Researcher: How can a nanobody grip a surface where small residues and an exposed tryptophan lie among lysines and arginines? The target is the lipoyl-binding domain of glycine cleavage system H protein 2 from Aquifex aeolicus.

Target: TVTVGVTDIGQARAGKIINIRIKPPGKYVKKGKPVASLESGKWAGPVPADIEGEVVERNEKLFDKPDLINEDPYGEGWIAKLK

Starting nanobody: EVQLVESGGGLVQPGGSLTLSCAASGSIDSILNMAWYRQAPGKKRELVAGIIRNGNRFYMDSVKGRFTISRDNAKNSVYLQMNSLRAEDTAVYYCAAFVVLDEDDFTSYWGQGTLVTVSS

Computed backbone of the complex, before any changes:
Amino acid sequence: TVTVGVTDIGQARAGKIINIRIKPPGKYVKKGKPVASLESGKWAGPVPADIEGEVVERNEKLFDKPDLINEDPYGEGWIAKLK
Amino acid sequence: EVQLVESGGGLVQPGGSLTLSCAASGSIDSILNMAWYRQAPGKKRELVAGIIRNGNRFYMDSVKGRFTISRDNAKNSVYLQMNSLRAEDTAVYYCAAFVVLDEDDFTSYWGQGTLVTVSS
Repeated sequence: TVTVGVTDIGQARAGKIINIRIKPPGKYVKKGKPVASLESGKWAGPVPADIEGEVVERNEKLFDKPDLINEDPYGEGWIAKLK
Repeated sequence: EVQLVESGGGLVQPGGSLTLSCAASGSIDSILNMAWYRQAPGKKRELVAGIIRNGNRFYMDSVKGRFTISRDNAKNSVYLQMNSLRAEDTAVYYCAAFVVLDEDDFTSYWGQGTLVTVSS
């Protein structure tokens, strides 16, 4: 499986994340298509999949605490796992 | 389904200007944002500038002050005014629309791209 996160979306997206949508387990995502959608005060846009695959798990903590993406992008701020 | 048609690419000298246009048609009511990306040979596609439905604008650092994104709602179009062009701006520029229909139903649509070449 491959873990998808927001590792570097540039400073222009670097506002506090206030909402997220994540494709549900079982959904197939083609490379370059969105696996998730992020919203902040500055920007709302897709998180594209770097690889093609089926979502097997999504981080449901982010629905309550989306700013974990800002605080811990390489740890608790993971978004989805694809196989 | 959203269809996007880009235009305005071409050959320009360093320091010159171009305006890119992107017209959207089809199921446009669900578009959350429109954006310009670019891809140079051998590099990953990168977000250049975007505009959200609410009017907020977004620019990558290297184009701030040189590029301006704008929108004409009557024509369902976005424009990228590119000034003070540099060789590193050479790329195929793609228009994209991000559509959200539902919490689990969202996608991106892409145009075919328009080539911008900055060269003496």

Modeller: Every structure and binding outcome here is predicted rather than measured. Numbering is sequential along each chain, and each variant is compared with the reference, the best design so far.

Researcher: What about F to Y at position 58 with F to I at 98?

Modeller: Computed binding goes down. Binder F58 lay against target R13 and W43, and F98, in CDR3, covered target P34, S37, G45 and P46. The variant cannot be placed reliably, so its contacts are unknown.

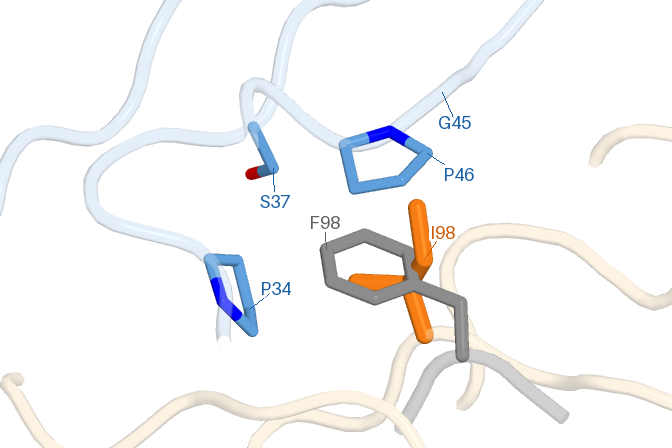
F to I at 98 near target P34, S37, G45 and P46, with the old side chain gray, the new orange and target residues blue. These views use one predicted model apiece and draw its polar contacts as dashes; the description keeps to bonds found in a majority of the models.

Researcher: N to P at position 33, with F to N at 106?

Modeller: The calculation strongly disfavors it, and no dependable pose emerges. Binder N33 hydrogen-bonded to target A44's backbone, while F106 spanned target R21 to K23 and P34 to S37. Losing either the amide or the ring could be costly.

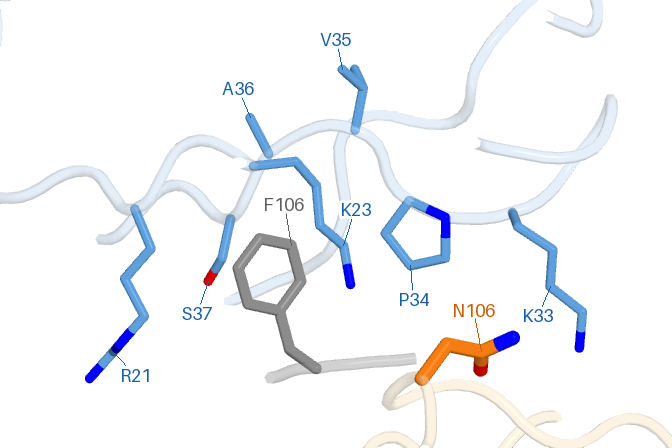
F to N at 106, overlaid on the earlier pose, near target R21, K23 and P34.

Researcher: E to Y at position 103 and T to W at 107?

Modeller: This is a poorer predicted binder. Tyrosine still meets target R21 but cannot form glutamate's salt bridge, and tryptophan only grazes target P34. Binder S108 also loses its backbone hydrogen bond to target K33.

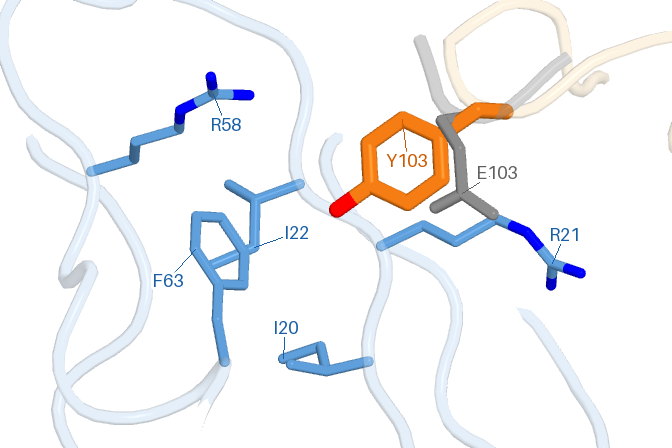
E to Y at 103 near target R21, I22 and R58.

Researcher: A to L at position 35, plus F to R at 98?

Modeller: Computed binding falls sharply, leaving no trustworthy pose. Binder A35 only brushed target W43. Leucine may crowd that spot, or arginine may suit the uncharged patch beneath binder F98 poorly.

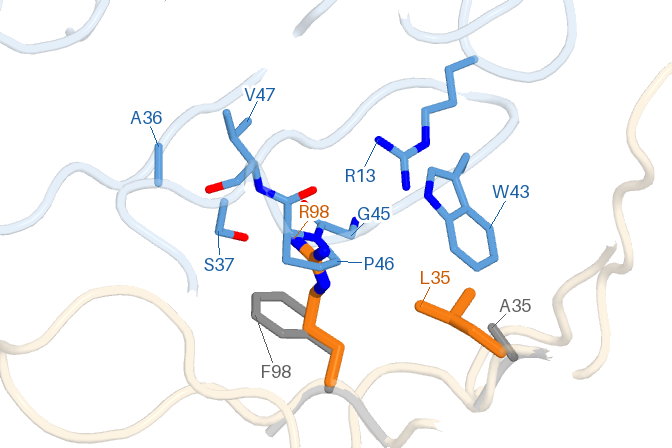
A to L at 35 and F to R at 98, overlaid on the earlier pose, near target W43, G45 and P46.

Researcher: L to S at position 32 and D to F at 104?

Modeller: The calculation disfavors them. Serine loses a light touch on target A44. Phenylalanine stays against target P24 but gives up the salt bridge to target R58. A new bridge from binder K44 to target D50 apparently does not compensate.

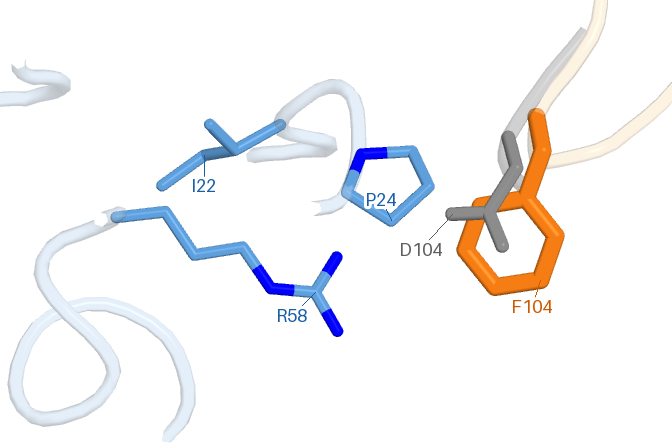
D to F at 104 near target I22, P24 and R58.

Researcher: L to M at position 32, with N to Q at 56?

Modeller: Computed binding is essentially unchanged, so the reference stays. Methionine rests more fully on target E39 and A44, and glutamine hydrogen-bonds to target G41's backbone, without evident benefit.

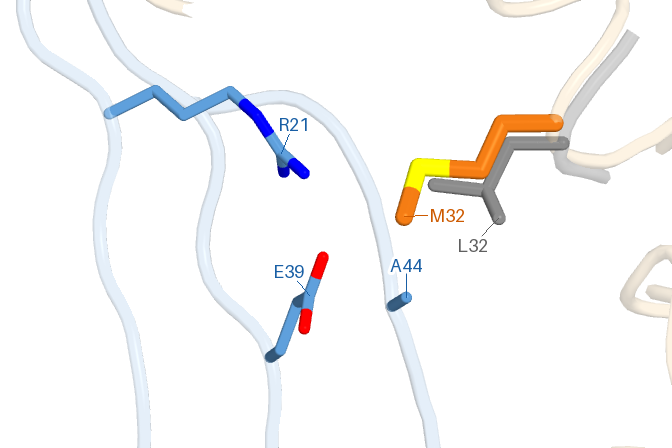
L to M at 32 near target R21, E39 and A44.

Researcher: E to T at position 103 and T to D at 107?

Modeller: Computed binding goes up, making this the reference. Position 103 surrenders its salt bridge to target R21, while 107 turns a glancing contact with target K33 into a bridge. The acid may be better placed there, though neither mutation is isolated.

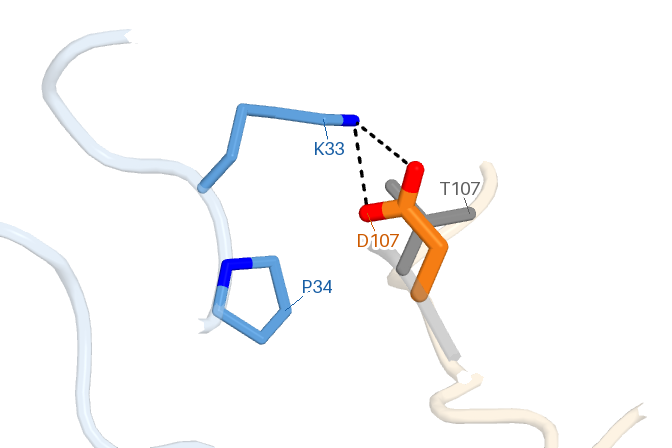
T to D at 107 near target K33 and P34.

Researcher: S to I at position 30, with T to D at 103?

Modeller: The calculation favors this pair, and both carry forward. Isoleucine brushes target R21, where serine had no lasting contact. Aspartate restores a salt bridge to that arginine, plausibly complementing the acid at binder position 107.

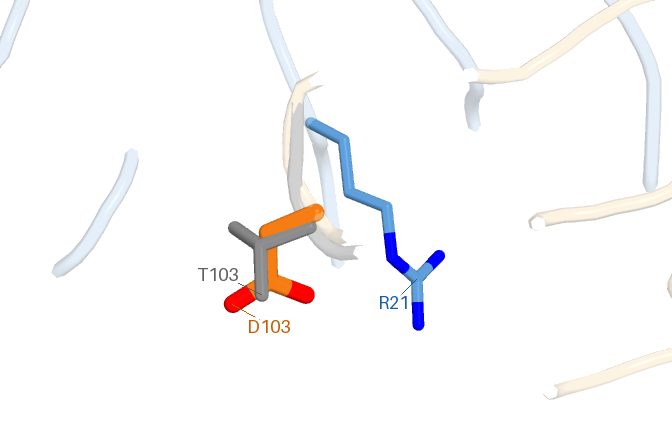
T to D at 103 beside target R21.

Researcher: F to N at position 58 and S to Q at 108?

Modeller: It is a better predicted binder and becomes the reference. Binder F58 had no stable contact by now; asparagine skims target K42. Position 108 shifts its faint touch from target K33 and P46 to P34 and P46. The gain may be indirect: binder N33 settles against target A44, and binder N56 switches its hydrogen bond from target K42's backbone to G41's.

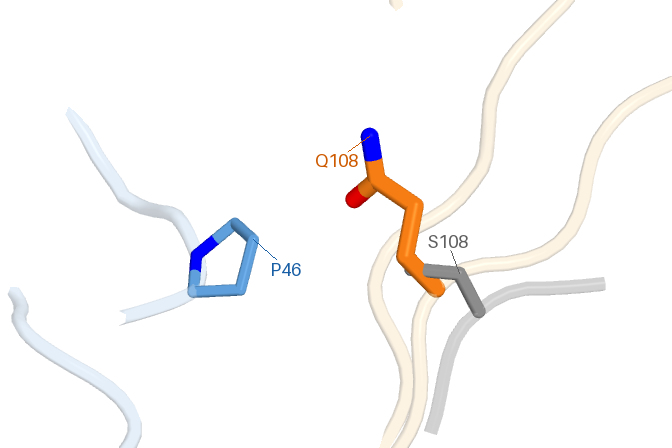
S to Q at 108 beside target P46.

Researcher: L to K at position 32, with V to I at 100?

Modeller: Computed binding drops steeply. Lysine loses leucine's light contacts with target S37, E39 and A44, while isoleucine meets target R21 as valine did. Binder N33 and I52 lose some packing, which may contribute.

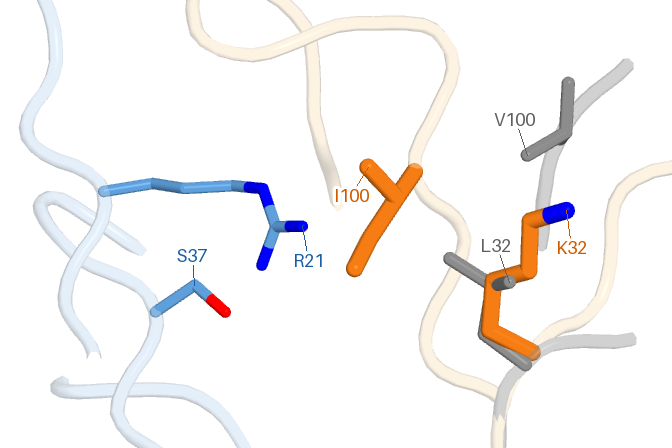
L to K at 32 and V to I at 100 near target R21 and S37, with the old binder overlaid on the new pose.

Researcher: And L to K at position 32 with R to K at 57?

Modeller: That is disfavored by the calculation. Binder K32 approaches target R21, suggesting repulsion, and binder R53 loses its salt bridge to target E39. Position 57 gains only a faint touch on target K42.

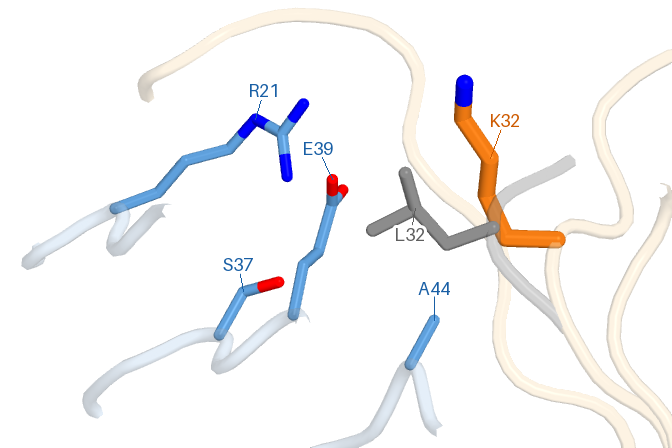
L to K at 32 near target R21, S37, E39 and A44.

Researcher: N to T at position 33, with R to K at 57?

Modeller: Computed binding declines. Threonine keeps the hydrogen bond to target A44 but packs against target W43 instead, and position 57 stays unengaged. Binder D105 loses its salt bridges to target K23 and K27, a possible cause.

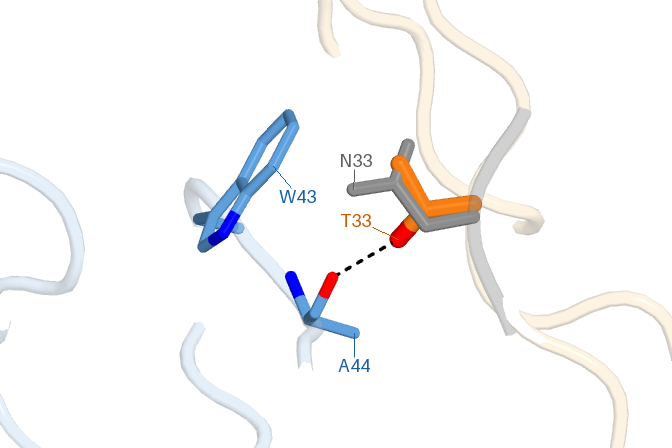
N to T at 33 near target W43 and A44.

Researcher: N to T at position 33, with V to I at 100?

Modeller: The result is a poorer predicted binder. Threonine makes the same shift, position 100 stays against target R21, and binder D105 again loses its bridges.

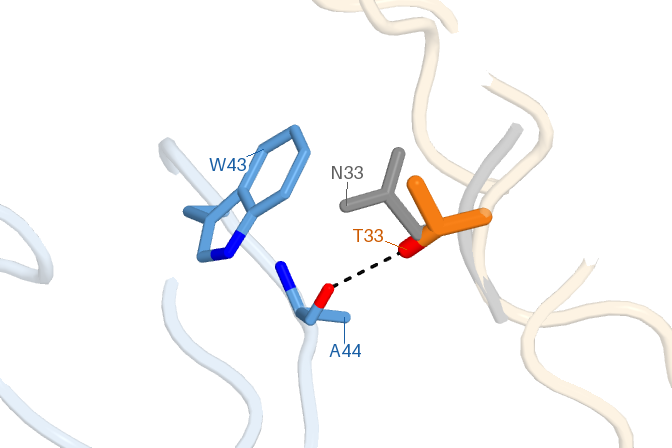
N to T at 33 beside target W43 and A44.

Researcher: I to G at position 30, with N to T at 33?

Modeller: Computed binding holds about level, and the reference stays. Glycine drops the light touch on target R21, and threonine behaves as before. Binder D105 keeps its bridges here, suggesting threonine itself can be tolerated.

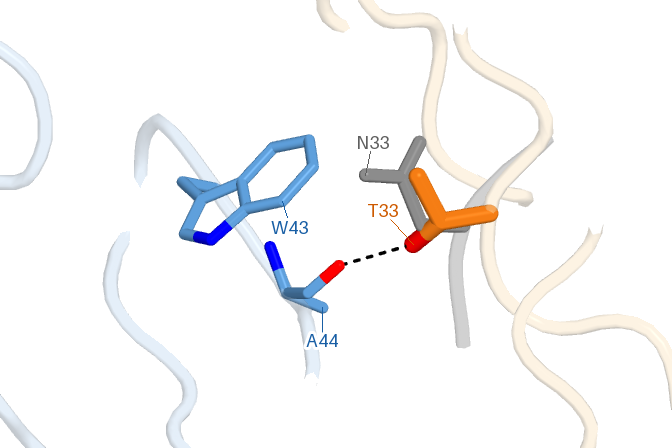
N to T at 33 with target W43 and A44.

Researcher: I to W at position 52 and R to M at 53?

Modeller: This CDR2 pair is heavily disfavored by the calculation. Tryptophan covers target K42, W43 and A44 as isoleucine did, while methionine loses the salt bridge to target E39. The previous variant lost that bridge without net cost, so tryptophan's bulk may matter.

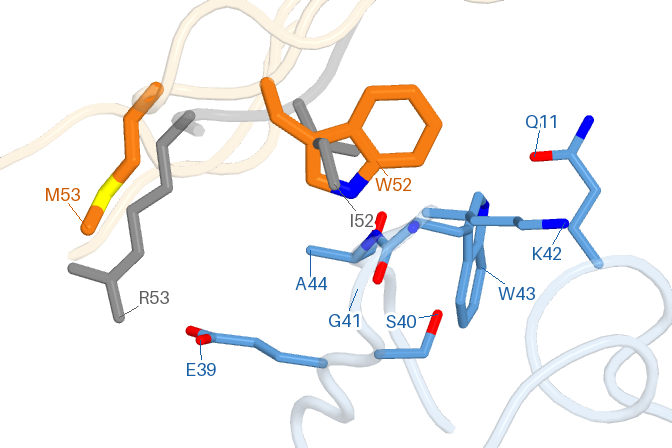
I to W at 52 and R to M at 53 near target E39, K42, W43 and A44.

Researcher: L to K at position 32, with L to Y at 101?

Modeller: Computed binding goes down. Neither residue at 101 engages the target steadily. Lysine again sits near the positive target R21, and binder N54 loses its hydrogen bond to target G41.

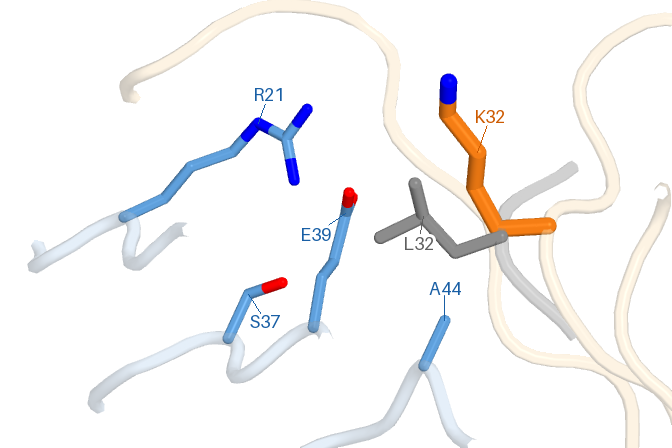
L to K at 32 beside target R21, S37, E39 and A44.

Researcher: L to V at position 32 and N to W at 33?

Modeller: That makes a much poorer predicted binder. Valine rests on target E39 and tryptophan spreads over target A44, G45 and P46, but the hydrogen bond to A44's backbone disappears. Extra packing seemingly cannot replace it and the salt bridges lost elsewhere.

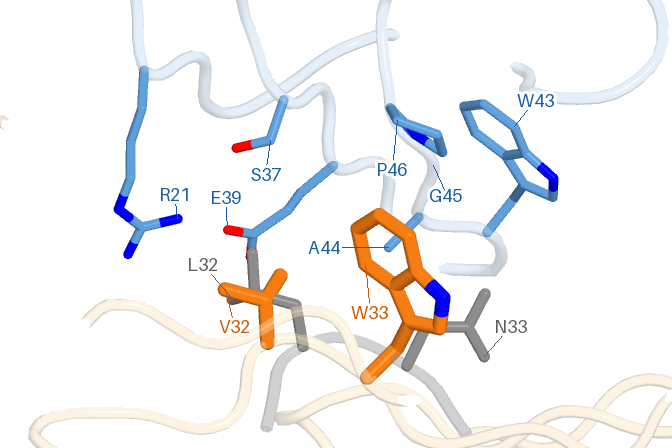
L to V at 32 and N to W at 33 near target E39, A44, G45 and P46.

Researcher: R to Y at position 53, with F to Y at 106?

Modeller: Computed binding falls greatly. Binder Y53 trades the salt bridge to target E39 for a hydrogen bond. Binder Y106 adds hydrogen bonds to the target backbone at R21 and K23 but loses packing on I22 and V35. Its hydroxyl may displace the ring, though either mutation could be responsible.

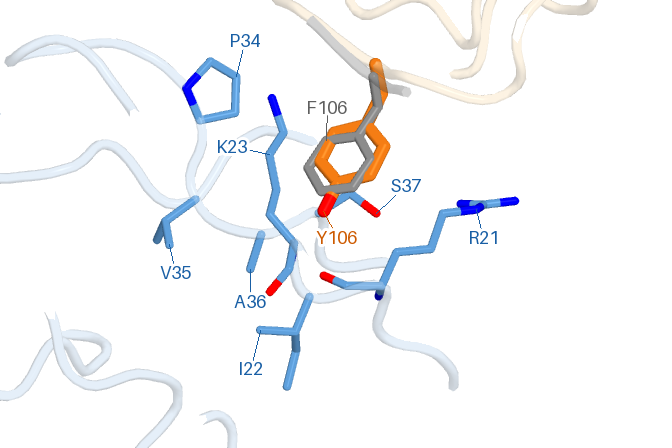
F to Y at 106 near target R21, I22, K23 and V35.

Researcher: Which design is best overall?

Modeller: The one carrying I30, N58, D103, D107 and Q108, a far better predicted binder than the start, with a confidently modelled interface.

Final sequence: EVQLVESGGGLVQPGGSLTLSCAASGSIDIILNMAWYRQAPGKKRELVAGIIRNGNRNYMDSVKGRFTISRDNAKNSVYLQMNSLRAEDTAVYYCAAFVVLDDDDFDQYWGQGTLVTVSS

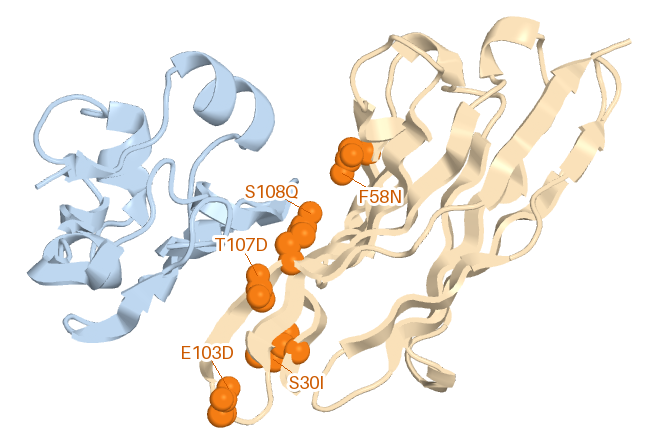
The final complex, target pale blue and binder pale orange, with side chains that differ from the start as orange spheres.

Researcher: What does this target want from a binder?

Modeller: The predictions favor phenylalanines at binder positions 98 and 106 around target P34 and S37, with compact hydrophobic I52 against target K42 to A44 and V100 against target R21. Small polar side chains, binder N33, N54 and N56, hydrogen-bond to the target backbone at A44 and G41. Acidic binder D105 and D107 meet target K23, K27 and K33, while binder R53 pairs with target E39. The bridge from binder D103 to target R21 comes and goes.

The calculation disfavors variants with lysine at binder position 32, proline or tryptophan at 33, tryptophan at 52, or either phenylalanine replaced. Because the mutations come in pairs, each single-position preference remains an inference.